# Designing a nanobody against NikO

The binder covers a patch of helices and neighboring loops, with both charged and nonpolar side chains, on the nickel import ATP-binding protein NikO from the Terrabacteria group. All structures and binding outcomes here are predicted rather than measured.

Target sequence: MIRHTGKIVFQLADVYFSYPLEKPVLQKVNLSIFKGERVAILGVNGSGKSTLLKMLAGLLYPERGSFFAFDTAVTEKSFSDDSFSKSYHRRIGFIFQDADVQLFCSTVEEEIAFGPLQLSLPEDQVRQRINDVIDMLEIEYLRNKTPFKLSGGEKKKVAFASILVMNPEVLILDEPTNGLDPRTQRWLVELLVNLNKAGKTLITSTHNLELVQEISDRAILLDNHEIVADSTTIEILEDIELLKRVNLVDDYYHRHAGSKHTHYHTHNY

Starting nanobody: QVQLQESGGGLVQPGGSLRLSCAASGSARRLRYMGWYRQPPGKQREWVATIIGGLGEMYADSVKGRFAISRDNAKNTVYLQMNDLKPEDTAVYYCNALRGREESWGQGTQVTVSS

A model of the two together, with the target as the first chain:
């Protein structure tokens, strides 16, 4: 049993969701996420992970059941109110799996400036925020470059800069390590650990079990559109039979001989 | 090798104010995360506030609206202005700094809120 001492940030009760003319993607989802938590959303591709994240980000709404965030009911009607919508989206930073859908400006500097300019801040304050986040993430060498010319790792850093410059309370990350080289993965893990220590709530979807312990304390396991487990990350990773049943590890599980390390592999059958 | 020195603790009545300071010295360059934790009597250390260079401030719910964290980058000094103090704010307050994977702590300063 996980004990929580912070405020509830997100609460889903008996939630169902399907896209038009498609089979259900979420069924009977019950989930509460608390301020300051590091939560991993686990499952194979097609299990509903990205849909759940989009719902938490206010991009999709329950077909049935209820959704509360920041002590307020979240519905399609709620988001028709411009003030509510702006406030909600400012508090949440969403990092998409594919950075190309998130990066659209002519230069990196413009990409980072986009969000702060929507806040009607004085131009000198916007410039200072941009300079500070560029320095923090050590991406000065990218400032004047065009996003489409960047490597996958560089695009990821710019996407983080454009989100973090807004100082969101919650970060929602969709497969954030996918396609990254090991050096960039270490950079990302270190950033997320520090952001959480600084008080941010982190919700990360992944099927990469090797890094999940470093970026989460609690794991939610999705299978067949339902939550089938919700416990500490360590307990989930130690339940090898459950991980096999939901296809997050294959029938033969790789371990380094005599090693204190365990490697997890995800395969399609 | 970052060294952190807290100051400004003391005894104060409920409703009063204190301002804590934390000066960073030694190899203090590029301290992007600085903040405060506290350890109430008989309890575990808990997070209070962090200032993140370039990104802004974050506060624990128990202190939001009453405490304000700020930083003088030229001096590598972080401040915690504590207003409307309550008995439950009684604790040893620790300054904290992060640089990559390196975490540094001060020795702490006692804050006591008592009538």
């Amino acid at each position: 049993m996980i004990r929580h001492t912070g405020k509830i940030v997100f609460q889903l009760a008996d939630v169902y969701f399907s896209y038009p003319l498609e089979k259900p993607v979420l069924q009977k989802v019950n989930l509460s996420i608390f301020k300051g938590e590091r939560v991993a959303i686990l499952g194979v591709n097609g299990s509903g992970k990205s849909t759940l994240l989009k719902m938490l980000a206010g991009l999709l709404y329950p077909e049935r059941g209820s959704f509360f965030a920041f002590d307020t009911a979240v519905t399609e009607k709620s988001f028709s109110d411009d003030s509510f919508s702006k406030s909600y989206h400012r508090r949440i930073g969403f990092i998409f799996q594919d950075a190309d859908v998130q990066l659209f400006c002519s230069t990196v500097e413009e990409e980072i400036a986009f969000g702060p300019l929507q806040l009607s801040l004085p131009e000198d304050q916007v410039r200072q925020r941009i300079n500070d986040v560029i320095d923090m993430l050590e991406i000065e060498y990218l400032r004047n470059k065009t996003p489409f010319k960047l490597s996958g790792g560089e695009k990821k850093k710019v996407a983080f800069a454009s989100i973090l410059v807004m100082n969101p309370e919650v970060l929602i990350l969709d497969e954030p390590t996918n396609g990254l080289d090991p050096r960039t993965q270490r950079w990302l893990v270190e950033l997320l650990v520090n952001l959480n220590k600084a008080g941010k709530t982190l919700i990360t979807s992944t099927h990469n079990l090797e890094l999940v312990q470093e970026i989460s304390d609690r794991a939610i396991l999705l299978d067949n559109h339902e939550i089938v487990a919700d416990s500490t990350t360590i307990e989930i990773l130690e339940d090898i039979e459950l991980l096999k049943r939901v296809n997050l590890v294959d029938d033969y599980y790789h371990r380094h001989a005599g090693s204190k390390h365990t490697h997890y592999h995800t395969h399609n059958y | 090798q970052v060294q952190l020195q807290e100051s400004g603790g003391g005894l104060v009545q409920p409703g009063g104010s204190l301002r804590l300071s934390c000066a960073a010295s030694g190899s203090a360059r590029r301290l992007r995360y600085m903040g405060w934790y506290r350890q109430p009597p008989g309890k575990q250390r808990e997070w209070v506030a962090t200032i993140i260079g370039g990104l802004g401030e974050m506060y624990a719910d128990s202190v939001k609206g009453r405490f304000a964290i700020s930083r003088d980058n030229a001096k590598n000094t972080v401040y915690l202005q504590m207003n409307d103090l309550k008995p439950e704010d009684t604790a040893v307050y620790y300054c904290n700094a992060l640089r990559g994977r390196e975490e540094s702590w001060g020795q702490g300063t006692q804050v006591t809120v008592s009538s």

Numbering runs sequentially along each chain, not by an antibody scheme. Each round mutates the nanobody's running best and is compared with it.

## 1. What does p.Leu55Ser + p.Arg101Ser do?

The modelled interaction gets much stronger, and this pair becomes the running best. In CDR2, Leu55 lies against target Val133, Met136 and Leu164, whereas serine only grazes Arg129 and Asp132. In CDR3, Arg101 pairs with target Glu190 but sits near the positive Arg186; serine hydrogen-bonds to Glu190 through its backbone. Relief of crowding or repulsion may contribute, but neither mutation is tested alone.

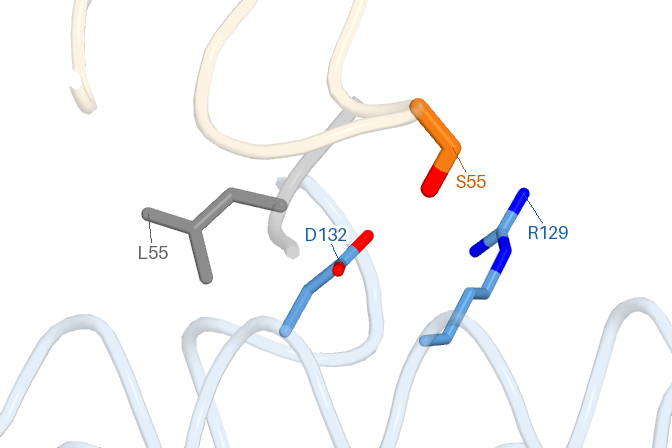
Close-up of p.Leu55Ser near target Arg129 and Asp132, with the old binder overlaid on the new pose, the old side chain gray, the new one orange and target residues blue. These views use one predicted model apiece and draw its polar contacts as dashes; the description keeps to bonds found in a majority of the models.

## 2. How does p.Arg32Tyr + p.Ser55Asn fare?

It is expected to hurt and is dropped. In CDR1, Arg32 forms salt bridges with target Asp135 and Glu138. Tyrosine gives these up, though it hydrogen-bonds to Asp135 and still touches Met136. Asn55 settles against target Arg129, while binder Arg30 loses its bridge to Asp135. Weaker charge pairing is a possible cause, but the mutations cannot be separated.

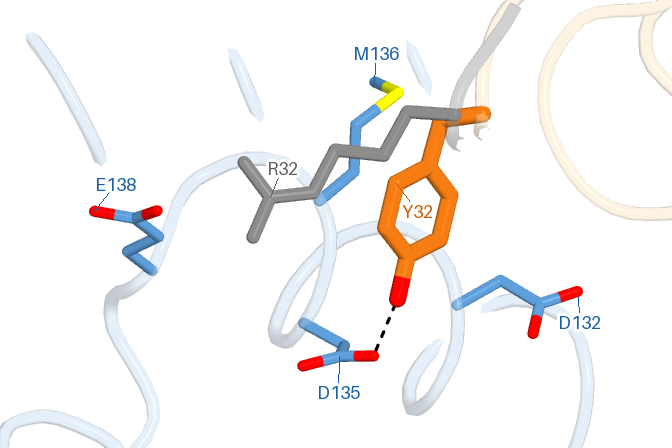
p.Arg32Tyr beside target Asp132, Asp135, Met136 and Glu138.

## 3. What comes of p.Tyr33Met?

It is predicted to be tolerated, without gain, so tyrosine stays. This CDR1 side chain rests on target Asn194 and Ala198. Methionine keeps Asn194 and exchanges Ala198 for Leu195, apparently an even trade of nonpolar contact.

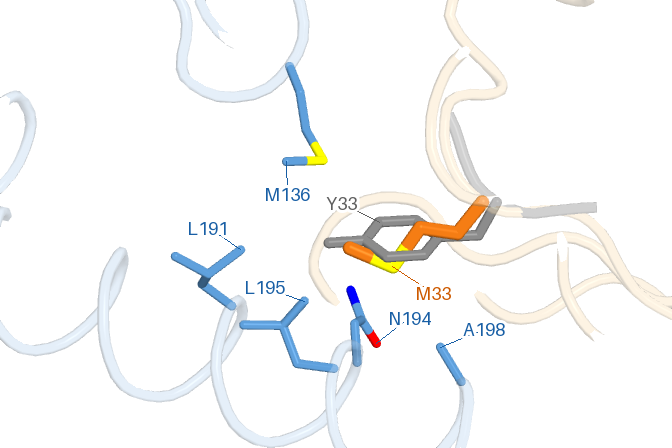
p.Tyr33Met among target Met136, Leu191, Asn194, Leu195 and Ala198.

## 4. What is the effect of p.Gly56Pro?

Computed binding goes down sharply, and glycine is kept. Gly56 in CDR2 only brushes target Asn167, and the variant has no reliable pose from which to read contacts. Proline restricts the backbone and removes its amide hydrogen, which may disrupt the loop's shape.

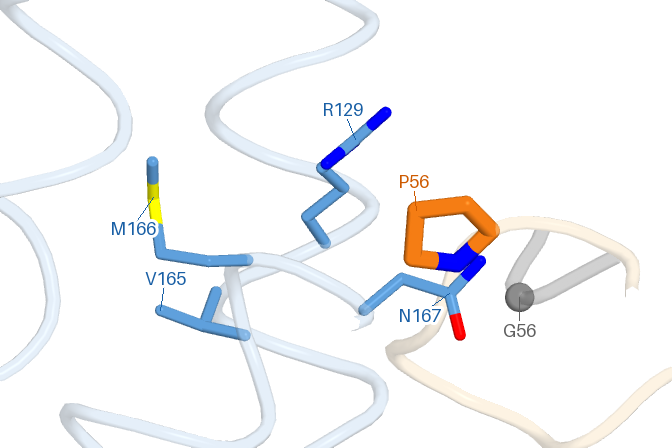
p.Gly56Pro overlaid on the earlier pose, near target Arg129, Val165, Met166 and Asn167.

## 5. What happens with p.Gly53Asp?

It is computed to be unfavorable and is set aside. Gly53 in CDR2 hardly reaches target Asp132, but aspartate presses against it, bringing negative charges together. Binder Arg32 also loses its bridge to Glu138. Ser55 gains hydrogen bonds to target Asn167 and the Leu164 backbone, which seemingly fail to offset these costs.

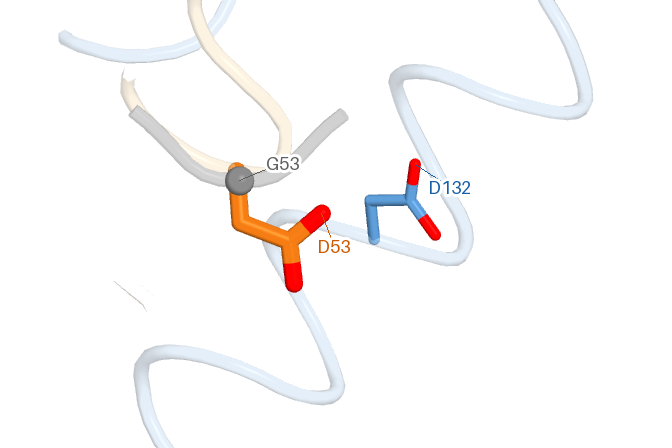
p.Gly53Asp next to target Asp132.

## 6. How does p.Tyr33Phe compare?

It is predicted to be advantageous and joins the running best. Phenylalanine keeps tyrosine's contacts with target Asn194 and Ala198 and adds Leu195, combining what tyrosine and methionine each reach. Removing the hydroxyl probably lets the ring sit better on this largely nonpolar patch.

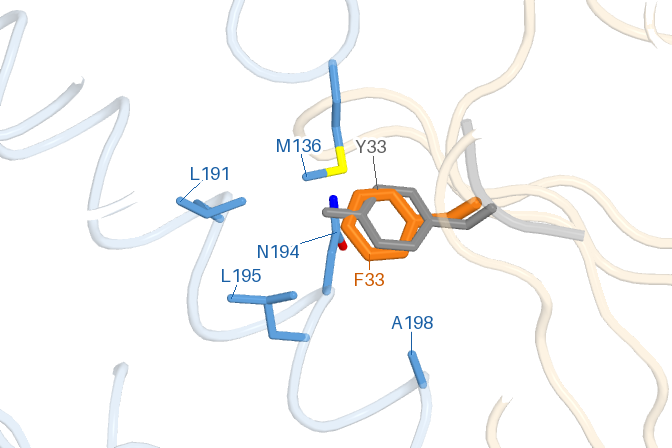
p.Tyr33Phe among target Met136, Leu191, Asn194, Leu195 and Ala198.

## 7. What does p.Arg32His do?

Computed binding goes up, and histidine is carried forward. Arginine's bridges to target Asp135 and Glu138 give way to a ring that lies against Asp132, Asp135 and Met136 and hydrogen-bonds to Asp135. Binder Arg29 replaces Arg30 in pairing with Asp135, and Ser55 loses a hydrogen bond to Asp132. A positive charge at position 32 thus looks dispensable. Tyrosine makes similar contacts in round 2, so histidine's compactness may matter, though the second mutation there clouds the comparison.

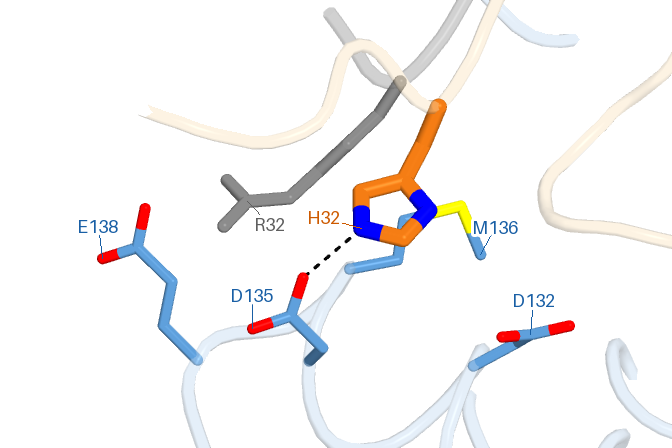
p.Arg32His beside target Asp132, Asp135, Met136 and Glu138.

## 8. What comes of p.Arg29Tyr + p.Glu103Met?

The modelled interaction gets weaker, so neither is kept. Arg29 in CDR1 pairs with target Asp135, while tyrosine finds no lasting contact. Glu103 in CDR3 pairs with target Lys197, which methionine merely leans on. Lost charge pairing probably explains the decline, though each mutation's share is unknown.

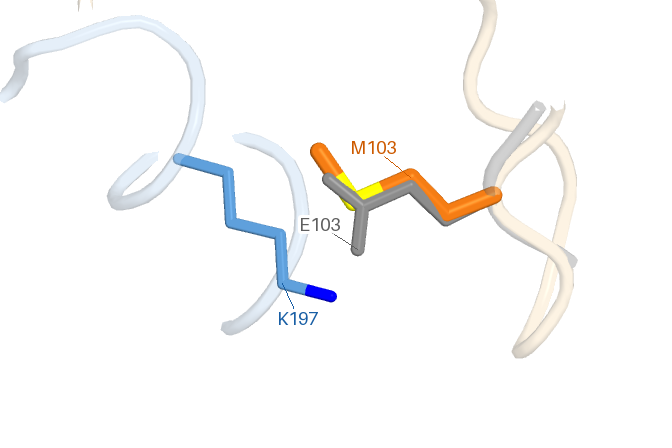
p.Glu103Met next to target Lys197.

## 9. How does p.Glu103Leu fare?

It is predicted to be severely damaging, and glutamate stays. Leucine cannot form the salt bridge to target Lys197, and no dependable pose emerges. Together with round 8, this suggests that the negative charge matters. The contacts do not explain why leucine fares worse than the methionine-containing pair.

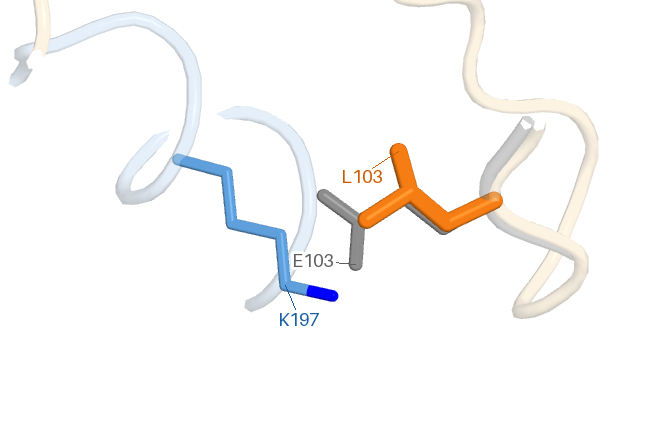
p.Glu103Leu overlaid on the earlier pose, near target Lys197.

## 10. What happens with p.Gly54Ser + p.Tyr59Leu?

Computed binding holds about level, and the running best is unchanged. Both positions lie in CDR2. Ser54 retains glycine's backbone hydrogen bond to target Asp132 and adds side-chain bonds to Gln128 and Asp132. Leu59 loses tyrosine's backbone bond to target Lys35 and scarcely meets it. The effects may cancel, or both may be small.

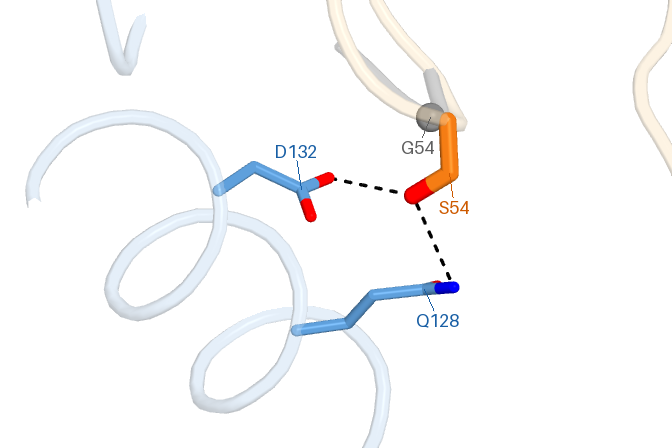
p.Gly54Ser with target Gln128 and Asp132.

## 11. What is the effect of p.Ile52Val + p.Ser55Ala?

This CDR2 pair is computed to be unfavorable and is discarded. Ile52 spans target Met136 and Ala198, but the shorter valine reaches only Met136. Ala55 rests on target Arg129, and framework Tyr37 loses its hydrogen bond to the target's Lys197 backbone. Thinner nonpolar packing is a plausible cause, although the loss of serine's hydroxyl could also count.

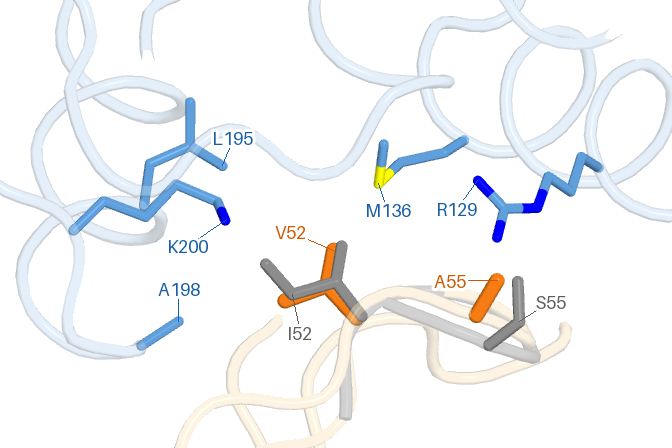
p.Ile52Val + p.Ser55Ala near target Arg129, Met136, Leu195, Ala198 and Lys200.

## 12. What does p.Phe33Asn do?

It is expected to hurt greatly, so phenylalanine remains. In the running best, the ring covers target Met136, Asn194, Leu195 and Ala198; with asparagine, the binder cannot be placed with confidence. A small polar amide probably cannot fill a site that accepts the larger, more hydrophobic tyrosine, methionine and phenylalanine.

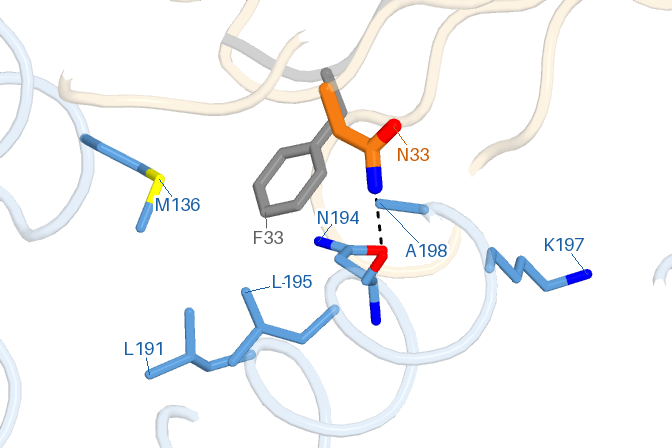
p.Phe33Asn overlaid on the earlier pose, among target Met136, Leu191, Asn194, Leu195, Lys197 and Ala198.

## 13. How does p.Gly56Ile + p.Leu98Met compare?

The modelled interaction is about as strong as before, and the pair is not adopted. Unlike glycine, Ile56 makes firm contact with target Arg129 and Asn167. In CDR3, Met98 touches target Asn194 and Lys197 just as leucine does. Binder His32 shifts its hydrogen bonding to the target backbone, and Arg30 replaces Arg29 opposite Asp135. Position 56 apparently has room for bulk, which points to backbone constraint as proline's problem.

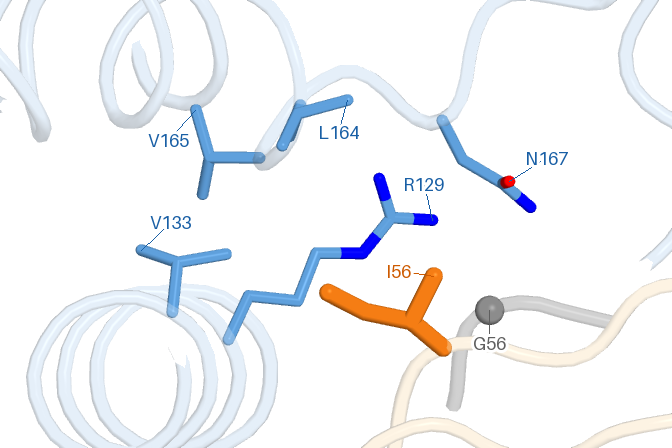
p.Gly56Ile near target Arg129, Val133, Leu164, Val165 and Asn167.

## 14. What comes of p.Leu98Tyr?

It is predicted to be tolerated but no better, so leucine stays. Tyrosine preserves the packing on target Asn194 and Lys197 and adds hydrogen bonds to the backbone of Asn194 and Ala198. Binder Arg99 gains a bridge to Glu138, but Arg29 loses its bridge to Asp135 and Tyr37 its bond to Lys197. The gains and losses appear to balance.

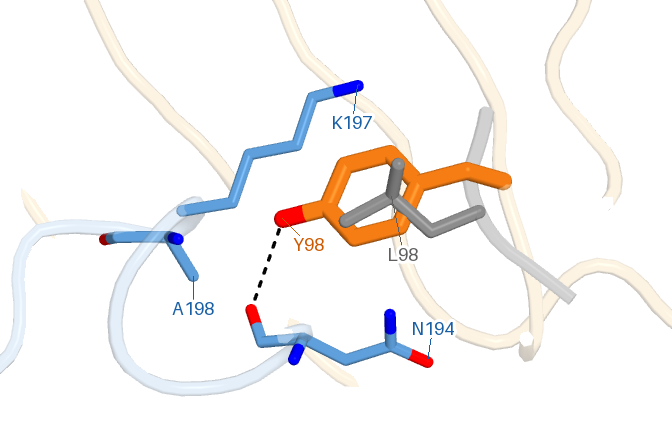
p.Leu98Tyr with target Asn194, Lys197 and Ala198.

## Which design is best overall?

The design from round 7, carrying p.Arg32His + p.Tyr33Phe + p.Leu55Ser + p.Arg101Ser, has a confidently modelled interface and is predicted to bind far better than the start.

Final nanobody: QVQLQESGGGLVQPGGSLRLSCAASGSARRLHFMGWYRQPPGKQREWVATIIGGSGEMYADSVKGRFAISRDNAKNTVYLQMNDLKPEDTAVYYCNALRGSEESWGQGTQVTVSS

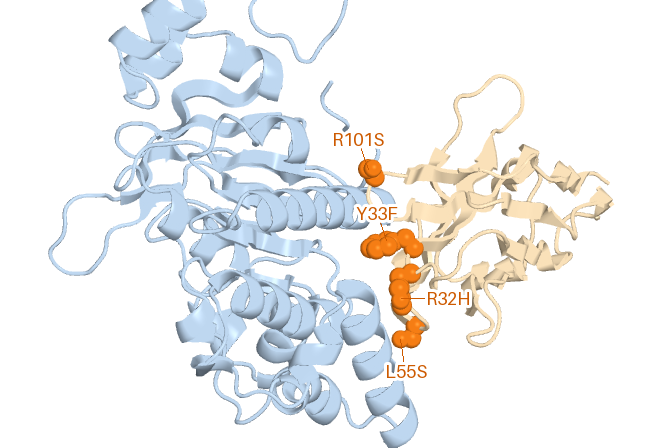
The whole final complex, with the target pale blue, the binder pale orange and side chains that differ from the start as orange spheres.

## What does this target want from a binder?

The predictions favor a hydrophobic center, with binder Phe33 covering target Met136, Leu195 and Ala198, and Ile52 alongside. Framework Trp47 and CDR2 Thr50 also meet Ala198 in the model, though neither is varied.

Around this center, they favor a compact polar ring, His32, against target Asp132 and Asp135, and an acidic Glu103 facing target Lys197. Serines at binder positions 55 and 101 are favored as a pair over leucine and arginine. Position 98 accepts leucine, tyrosine or, in combination, methionine, and extra hydrogen bonds there bring no computed gain.

The predictions argue against a small polar residue at binder position 33, an acid at 53 beside target Asp132, proline at 56 and a nonpolar replacement for Glu103. Less certainly, they also disfavor shortening Ile52.